The site on cysteine dioxygenase from Streptomyces massasporeus is made of loops, where exposed backbone and polar side chains lie among prolines and other greasy groups. An antibody Fv has to cover the nonpolar patches while finding partners for the polar atoms it shields from water. All structures and binding outcomes here are computed, and none is measured.

Target sequence: MAPPQEHPGTVAEFVGLARSLAADRSQWEHLVRYDAAGRWYHRLRAGPGYEVWLLTWVPGQGSGLHNHGRSSGVLTVLAGTLTERTDVGRRVLRPGAQRVFAPGSVHQIDNDTLQPAVSLHVYHPALTPMPTHPAAHGEAHTQPGPVTA

Starting heavy and light chains: VH: DVQLQESGPSLVKPSQTLSLTCSVTGDSITSDSWSWIRKFPGNRLEYMGYVDFDGDTYYNPSLKSRISITRDTSKNQYYLDLNSVTTEDTATYYCANDDHGYWGQGTLVTVSA VL: DIVLTQSPATLSVTPGNSVSLSCRASQSISLILHWYQQKSHESPRLLIKAADILESGIPSRFSGSGSGTDFTLSINSVETEDFGMYFCQQSFKYPYTFGGGTKLEIK

The predicted pose of the binder on its target:
């Protein structure tokens, strides 16, 4: 008995990883950028069977209604405030809030406030294909934004 | 809808503490970040600080140790205390919520001997 | 602190004409700039959020544009109720700061 390497961790371990990264602002704060054309995102880490992404949300930006396909996700708010919307209602997510998403779950994330927001996302397995935006600071990726985020 | 209303004295003597109350209706003060902003003669605006949904505070460094913002969730009110005022603190004081941009009517406070 | 510079300080216009008001930031603030209107003895009123999003209930003659450091508020066909003070505000970085304002007045 051994779990495949493509799924080496547990949800609890990914929640812990996200919490640890969130608590140490030196790991992410200097990387934060904002993109007027769409959500800015940056991959902080790629590990066996998972990825960690940093996203920013200027006021008015949102994910659109979507699901995560075959990936589970851990969303952690690092700064500012986000609103999650589902068919049963809405939830306000403030700094330190964490949400765990099962594969196939459907939601929409928006920044409904006048302040910027920053979030950390752990996906397992990794998203395929990878979401991209027009190049900023020399990285070119395929449009449009996250397929499952 | 959310409404904010300032109250307190309109005249304060130099060296005293300026104390104001903001009464909030239409929402709980635990649901947003709540700030104080002042407008000086000549229309210059200054963000003074906030108290957030968890009760944590931020104070503009320009006011340093003179400012205190507190709240009473049972009364749905939050408060400004500004210590050791001078005539330069004469301004119209506003309470506001930061997330959605609603402001009170403002209250003029004159600091005069 | 991020400095917001508004120009002109005063803008005189005949009702029916269109105007543009400028706000310039001392460093990039992305889209995180808001426009307020304040008439005498009234609360400031949010007009435009995040550079170009019209606040609910604001007439469509108001619009905003810009990103980074240069922002514009436009009023198409100014009406008599539009006269008053206009100021921009950034919420990109604490402390939040405001422009010095533009007074819109009848010509």
């Amino acid at each position: 008995m051994a779990p495949p390497q493509e799924h080496p961790g547990t949800v609890a371990e990914f929640v812990g990883l996200a919490r640890s990264l969130a608590a140490d602002r030196s790991q992410w704060e200097h990387l934060v950028r904002y993109d007027a054309a769409g959500r800015w995102y940056h991959r902080l880490r790629a590990g066996p069977g998972y990825e960690v992404w940093l996203l920013t949300w200027v006021p008015g930006q949102g994910s659109g209604l979507h699901n995560h396909g075959r990936s589970s996700g851990v969303l952690t708010v690092l700064a500012g405030t986000l609103t999650e919307r589902t068919d049963v209602g809405r939830r306000v997510l403030r700094p330190g809030a964490q949400r765990v998403f099962a594969p196939g779950s459907v939601h929409q994330i928006d920044n409904d406030t006048l302040q910027p927001a920053v979030s950390l996302h752990v996906y397992h397995p990794a998203l395929t294909p990878m979401p991209t935006h027009p190049a900023a600071h020399g990285e070119a990726h395929t449009q449009p934004g996250p397929v499952t985020a | 809808d959310v409404q904010l209303q300032e109250s307190g004295p309109s005249l304060v003597k130099p060296s005293q503490t300026l104390s104001l109350t903001c009464s909030v209706t239409g929402d709980s003060i635990t649901s947003d970040s709540w700030s104080w902003i002042r407008k000086f003669p000549g229309n210059r605006l200054e963000y003074m600080g906030y108290v957030d949904f968890d009760g944590d505070t931020y104070y503009n460094p320009s006011l340093k140790s003179r400012i205190s913002i507190t709240r009473d969730t049972s009364k749905n009110q939050y408060y400004l205390d500004l210590n050791s005022v001078t005539t330069e603190d004469t301004a119209t004081y506003y309470c506001a919520n930061d997330d959605h941009g609603y402001w009170g009517q403002g209250t003029l406070v004159t600091v005069s001997a | 602190d991020i400095v917001l510079t508004q120009s002109p300080a005063t803008l005189s216009v005949t009702p029916g004409n269109s105007v543009s008001l400028s706000c310039r930031a001392s460093q990039s603030i992305s889209l995180i700039l808001h426009w307020y209107q304040q008439k005498s003895h009234e609360s400031p009123r949010l007009l435009i959020k995040a550079a170009d999003i019209l606040e609910s209930g604001i007439p469509s003659r108001f619009s905003g544009s810009g990103s980074g450091t240069d922002f514009t508020l436009s009023i198409n066909s100014v009406e008599t109720e539009d006269f008053g003070m206009y100021f921009c505000q950034q919420s990109f970085k604490y402390p939040y700061t405001f422009g010095g304002g533009t007074k819109l007045e009848i010509k």

Numbering runs sequentially along each chain. Each candidate is made from the working design, the best so far, and is compared with it.

## Candidate 1: heavy-chain D32L, light-chain Y96F

Heavy-chain Asp32 only grazes target Arg94, while light-chain Tyr96 lies against target Gln115 and hydrogen-bonds to it. Once D32L and Y96F are introduced, the predicted interaction weakens sharply.

No reliable complex emerges. Phenylalanine lacks tyrosine's hydrogen-bonding hydroxyl, and leucine removes a charge, so either replacement could be responsible. Neither is kept.

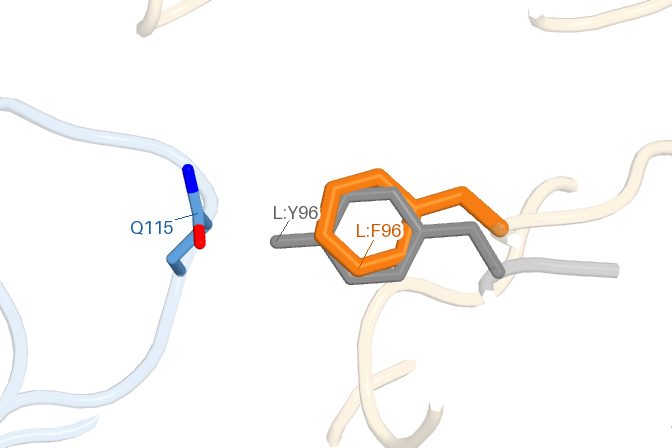
Light-chain Y96F beside target Gln115, with the old side chain gray, the new one orange and target residues blue. Throughout, dashed lines are the polar contacts of just the one model drawn; some don't hold up in repeat predictions, and the text doesn't count them.

## Candidate 2: heavy-chain F53D, light-chain S91Y

Heavy-chain Phe53 rests on target Arg94 and Pro95, and light-chain Ser91 hydrogen-bonds to the backbone of target Leu114. When F53D and S91Y are introduced, the complex is predicted to be far weaker.

Its arrangement is too uncertain to read. Aspartate probably cannot stand in for a ring against proline, and tyrosine may be unable to reproduce serine's short-reach bond. The pair is dropped.

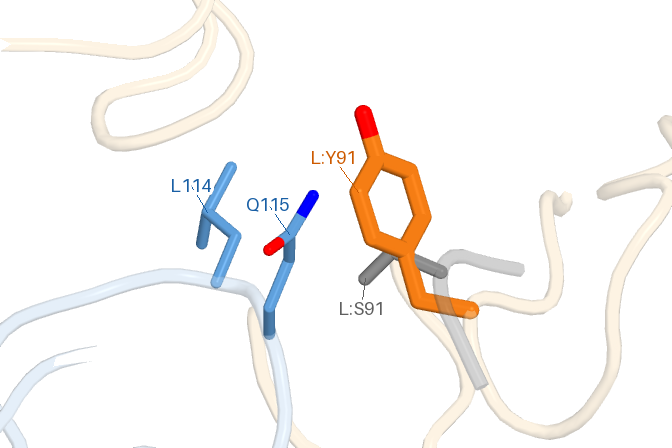
Light-chain S91Y with target Leu114 and Gln115.

## Candidate 3: heavy-chain D99F, light-chain I53M

Heavy-chain Asp99 forms a salt bridge with target Arg94, leans on Thr113, pairs backbone to backbone with Leu114 and hydrogen-bonds to Gln115. Light-chain Ile53 just brushes target Pro59 and Gly60. With D99F and I53M, predicted binding falls far below that of the working design.

The model finds no dependable placement. A bulky ring in such polar surroundings is the likelier culprit, though I53M is not tested separately. Both are discarded.

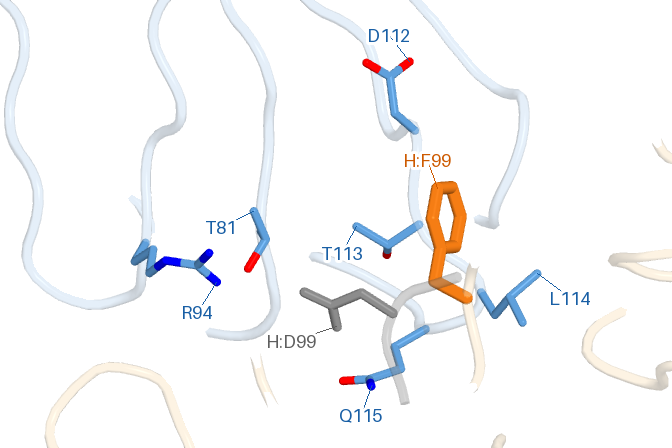
Heavy-chain D99F laid onto the earlier design's pose, near target Arg94, Thr113, Leu114 and Gln115.

## Candidate 4: heavy-chain G101N, light-chain L31I

Heavy-chain Gly101 makes glancing contact with target Leu114, and light-chain Leu31 sits against target Ala36 and Val58. Under G101N and L31I, the computed affinity moves steeply downward.

No trustworthy structure results. Glycine may allow a tight fit or backbone turn that asparagine disturbs, while isoleucine redistributes the bulk of leucine. Their effects cannot be separated, and neither carries forward.

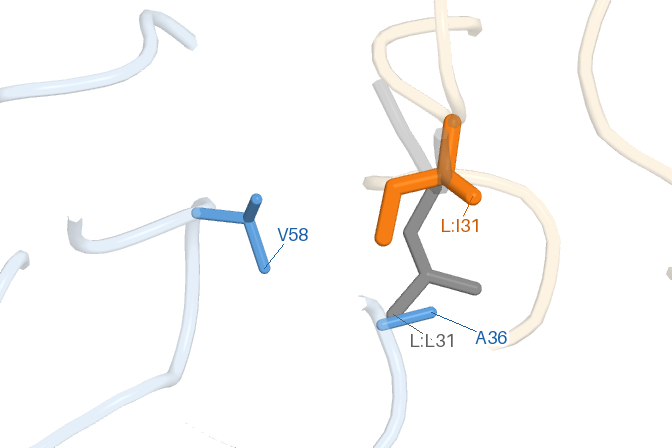
Light-chain L31I with target Ala36 and Val58.

## Candidate 5: heavy-chain D99F, light-chain S91A

Heavy-chain Asp99 engages target Arg94 and the stretch from Thr113 to Gln115, while light-chain Ser91 bonds to the Leu114 backbone. Applied together, D99F and S91A yield a much looser predicted binder.

The complex is again unresolved. Both replacements remove polar groups facing the same loop, plausibly leaving it short of hydrogen-bond partners. The working design stays as it is.

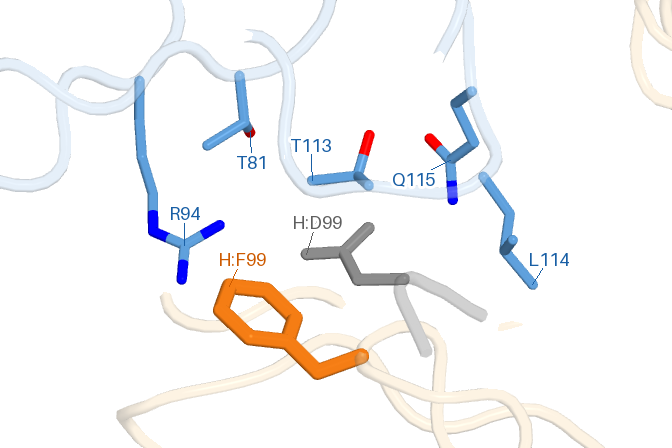
Heavy-chain D99F placed on the earlier design's pose, among target Thr81, Arg94, Thr113, Leu114 and Gln115.

## Candidate 6: heavy-chain D99N, light-chain L31T

Heavy-chain Asp99 supplies the salt bridge to target Arg94 along with its contacts from Thr113 to Gln115, and light-chain Leu31 covers target Ala36 and Val58. Once D99N and L31T are introduced, the modelled interaction strengthens.

Asn99 gives up the salt bridge but keeps the contact with Thr113 and the hydrogen bonds to Leu114 and Gln115. Thr31 touches Ala36 and no longer reaches Val58. Lost contacts do not explain a gain, although a neutral amide may be less costly to bury than a carboxylate. Set beside D99F, this suggests that size and polarity matter more than charge at heavy-chain 99. The credit belongs to the pair, and both replacements enter the working design.

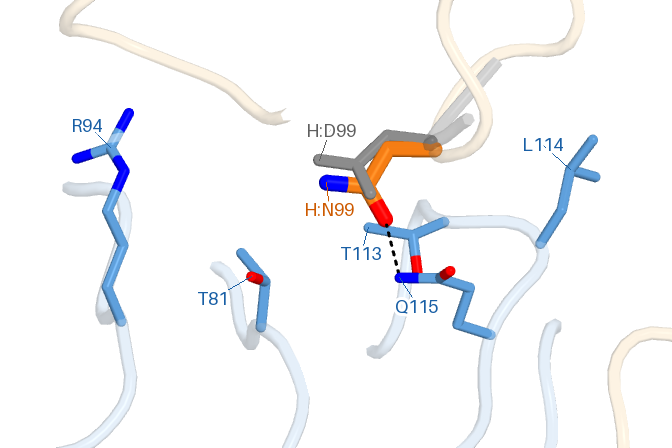
Heavy-chain D99N with target Thr81, Arg94, Thr113, Leu114 and Gln115.

## Candidate 7: heavy-chain D32S

Heavy-chain Asp32 has only marginal contact with target Arg94. When D32S is introduced, the predicted complex is much weaker.

No convincing pose remains, which so faint a contact does not explain. The carboxylate may organize the antibody's own loops or attract the arginine from a distance, and either role would also fit the result with D32L. Asp32 stays.

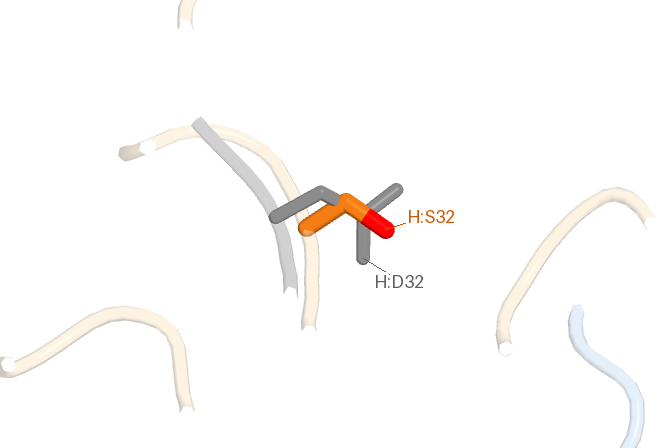
Heavy-chain D32S, with no target residue close enough to be drawn.

## Candidate 8: light-chain H34I

Light-chain His34 both presses against target Leu114 and hydrogen-bonds to its backbone. The H34I variant is predicted to bind more weakly than the working design.

Ile34 still touches Leu114, but the hydrogen bond disappears, and light-chain Leu46 loses its contact with that leucine too. Histidine seems to serve both the greasy side chain and the polar backbone, where isoleucine can serve only the former. His34 is retained.

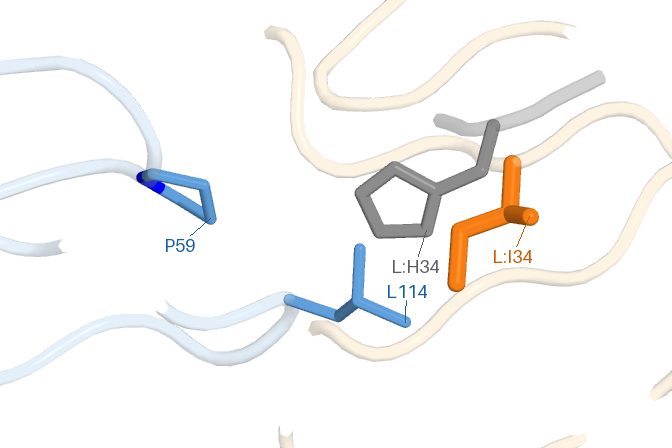
Light-chain H34I with target Pro59 and Leu114.

## Candidate 9: light-chain I32Y, light-chain F92M

Light-chain Ile32 nestles among target Val58, Pro59 and Pro116, and light-chain Phe92 lies on target Tyr34. Under I32Y and F92M, the expected affinity drops a long way.

The prediction settles on no clear complex. Tyrosine may be too large for the hollow that isoleucine fills, though methionine could contribute as well. Both are set aside.

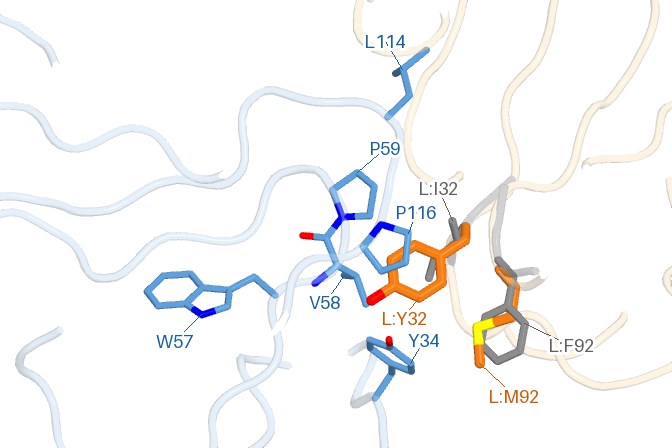
Light-chain I32Y and F92M laid onto the earlier design's pose, near target Tyr34, Val58, Pro59 and Pro116.

## Candidate 10: light-chain A50P, light-chain S91A

Light-chain Ala50 touches target Pro59, and light-chain Ser91 offers its hydrogen bond to the backbone of target Leu114. Together, A50P and S91A yield a far looser binder in the prediction.

There is no reliable interface to inspect. Proline may distort its loop, and alanine has no hydroxyl. Every candidate that replaces Ser91 has fared badly, which implicates the serine, but always alongside another replacement. This pair is not kept.

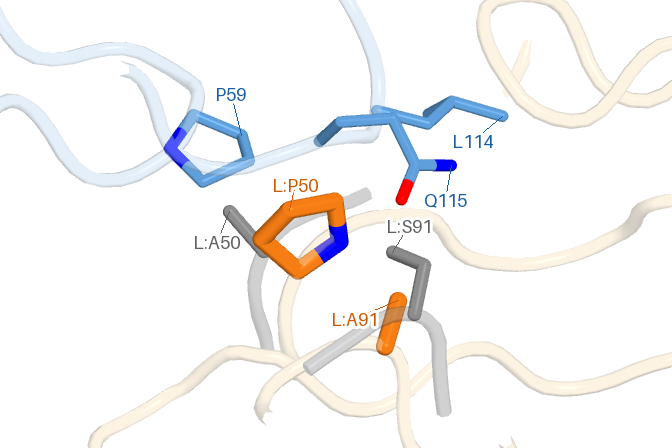
Light-chain A50P and S91A with target Pro59, Leu114 and Gln115.

## Candidate 11: heavy-chain S33D

Heavy-chain Ser33 makes no consistent contact with the target. Once S33D is introduced, the computed interaction strengthens.

Asp33 comes just within reach of target Gln115. A carboxylate could complement the glutamine's amide or steady nearby antibody side chains, but this slim contact does not establish a cause. S33D joins the working design.

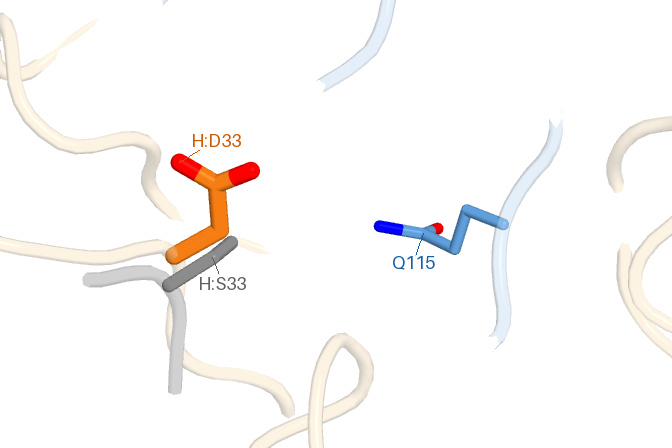
Heavy-chain S33D beside target Gln115.

## Candidate 12: light-chain D52S, light-chain F92L

Light-chain Asp52 has no lasting contact with the target, while light-chain Phe92 rests on target Tyr34. When D52S and F92L are introduced, the modelled complex is tighter.

Ser52 also stays clear of the target, and Leu92 takes over the contact with Tyr34, so an aromatic ring appears unnecessary there. The contacts reveal neither why the pair helps nor which replacement matters. Both carry forward.

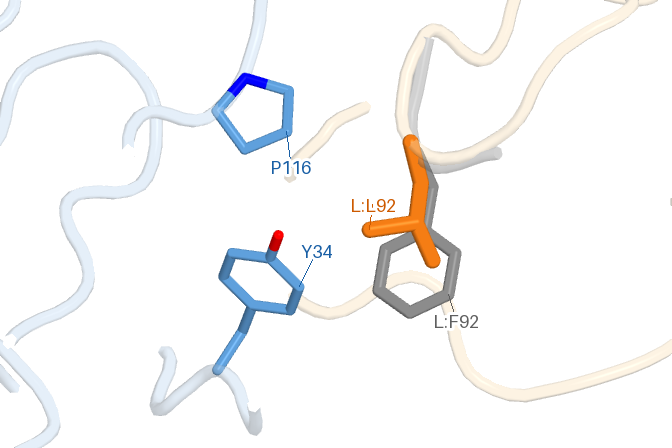
Light-chain F92L with target Tyr34 and Pro116.

## Candidate 13: light-chain L92Y

Light-chain Leu92 now lies against target Tyr34. The L92Y variant's predicted binding is about on par with that of the working design.

Tyr92 touches the same residue. This position seems to accept either an aliphatic or an aromatic surface, so the preceding gain is hard to attribute simply to a smaller side chain. Leu92 remains.

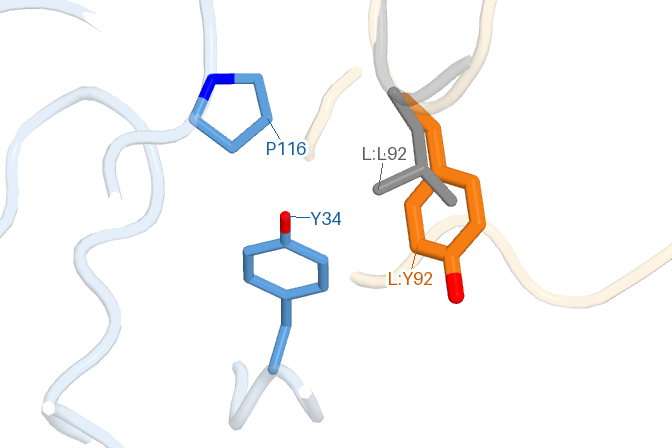
Light-chain L92Y with target Tyr34 and Pro116.

## Candidate 14: heavy-chain D98Y, heavy-chain G101K

Heavy-chain Asp98 skims target Leu114 and Gln115, and heavy-chain Gly101 lightly touches Leu114. Under D98Y and G101K, the predicted affinity moves far downward.

Tyr98 settles against Gln115, while Lys101 finds no stable target contact. Heavy-chain Asn99 trades its backbone pairing with Leu114 for a different hydrogen bond to that residue's backbone. Gln115 loses its bonds to Asn99 and to light-chain Tyr94, another of its partners in the working design. Added bulk probably displaces this polar network, at a cost the new packing cannot repay. Neither replacement is kept.

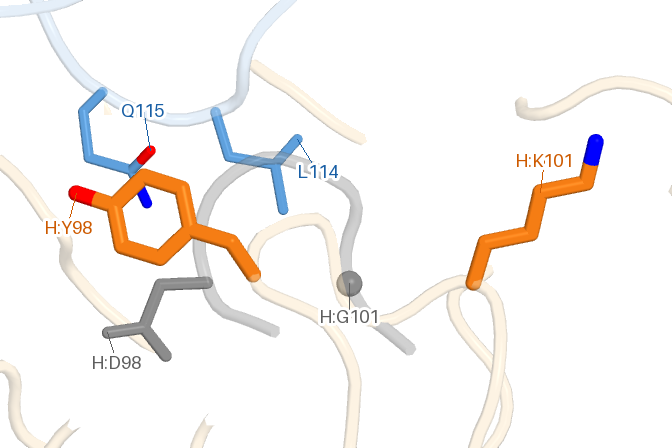
Heavy-chain D98Y and G101K with target Leu114 and Gln115.

## What this target asks of a binder

The best design overall is candidate 12, carrying heavy-chain S33D and D99N with light-chain L31T, D52S and F92L. Its interface is confidently modelled, and it is predicted to bind far better than the starting antibody.

Final sequences: VH: DVQLQESGPSLVKPSQTLSLTCSVTGDSITSDDWSWIRKFPGNRLEYMGYVDFDGDTYYNPSLKSRISITRDTSKNQYYLDLNSVTTEDTATYYCANDNHGYWGQGTLVTVSA VL: DIVLTQSPATLSVTPGNSVSLSCRASQSISTILHWYQQKSHESPRLLIKAASILESGIPSRFSGSGSGTDFTLSINSVETEDFGMYFCQQSLKYPYTFGGGTKLEIK

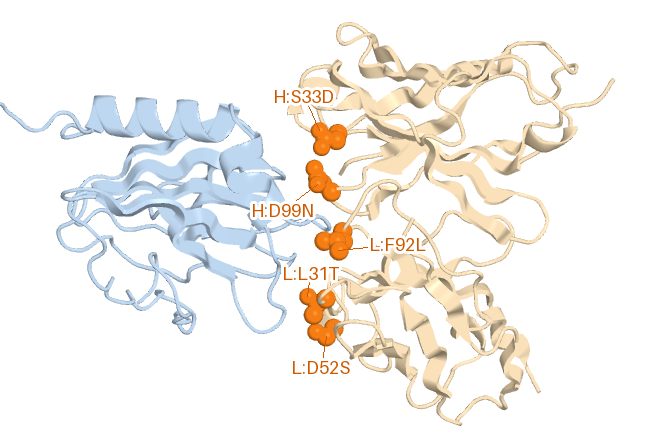
The whole final complex, with the target pale blue, the antibody pale orange and side chains that differ from the start as orange spheres.

The predictions favor an interface centered on target Leu114 and Gln115. Light-chain His34, Leu46 and Lys49 pack around the leucine, while light-chain His34 and Ser91 and heavy-chain Asn99 hydrogen-bond to its backbone. The glutamine bonds to heavy-chain Asn99 and light-chain Tyr94 and Tyr96. Hydrogen-bonding groups suit this center, with compact side chains at heavy-chain 99 and light-chain 91, and a salt bridge from heavy-chain 99 is dispensable.

Around it, the favored design offers mostly nonpolar surfaces: light-chain Ile32 against target Val58, Pro59 and Pro116, light-chain Ala50 against Pro59, light-chain Thr31 against Ala36, and leucine or tyrosine at light-chain 92 against Tyr34. Heavy-chain Phe53 covers target Arg94 and Pro95, beside a backbone hydrogen bond between heavy-chain Ser31 and that arginine.

Single replacements favor aspartate at heavy-chain 32 and 33, despite their faint contacts, and histidine at light-chain 34. With less certainty, since the evidence comes from paired replacements, the predictions argue against stripping hydroxyls from light-chain 91 and 96, adding bulk at heavy-chain 98, 99 and 101 or light-chain 32, and putting aspartate at heavy-chain 53 or proline at light-chain 50.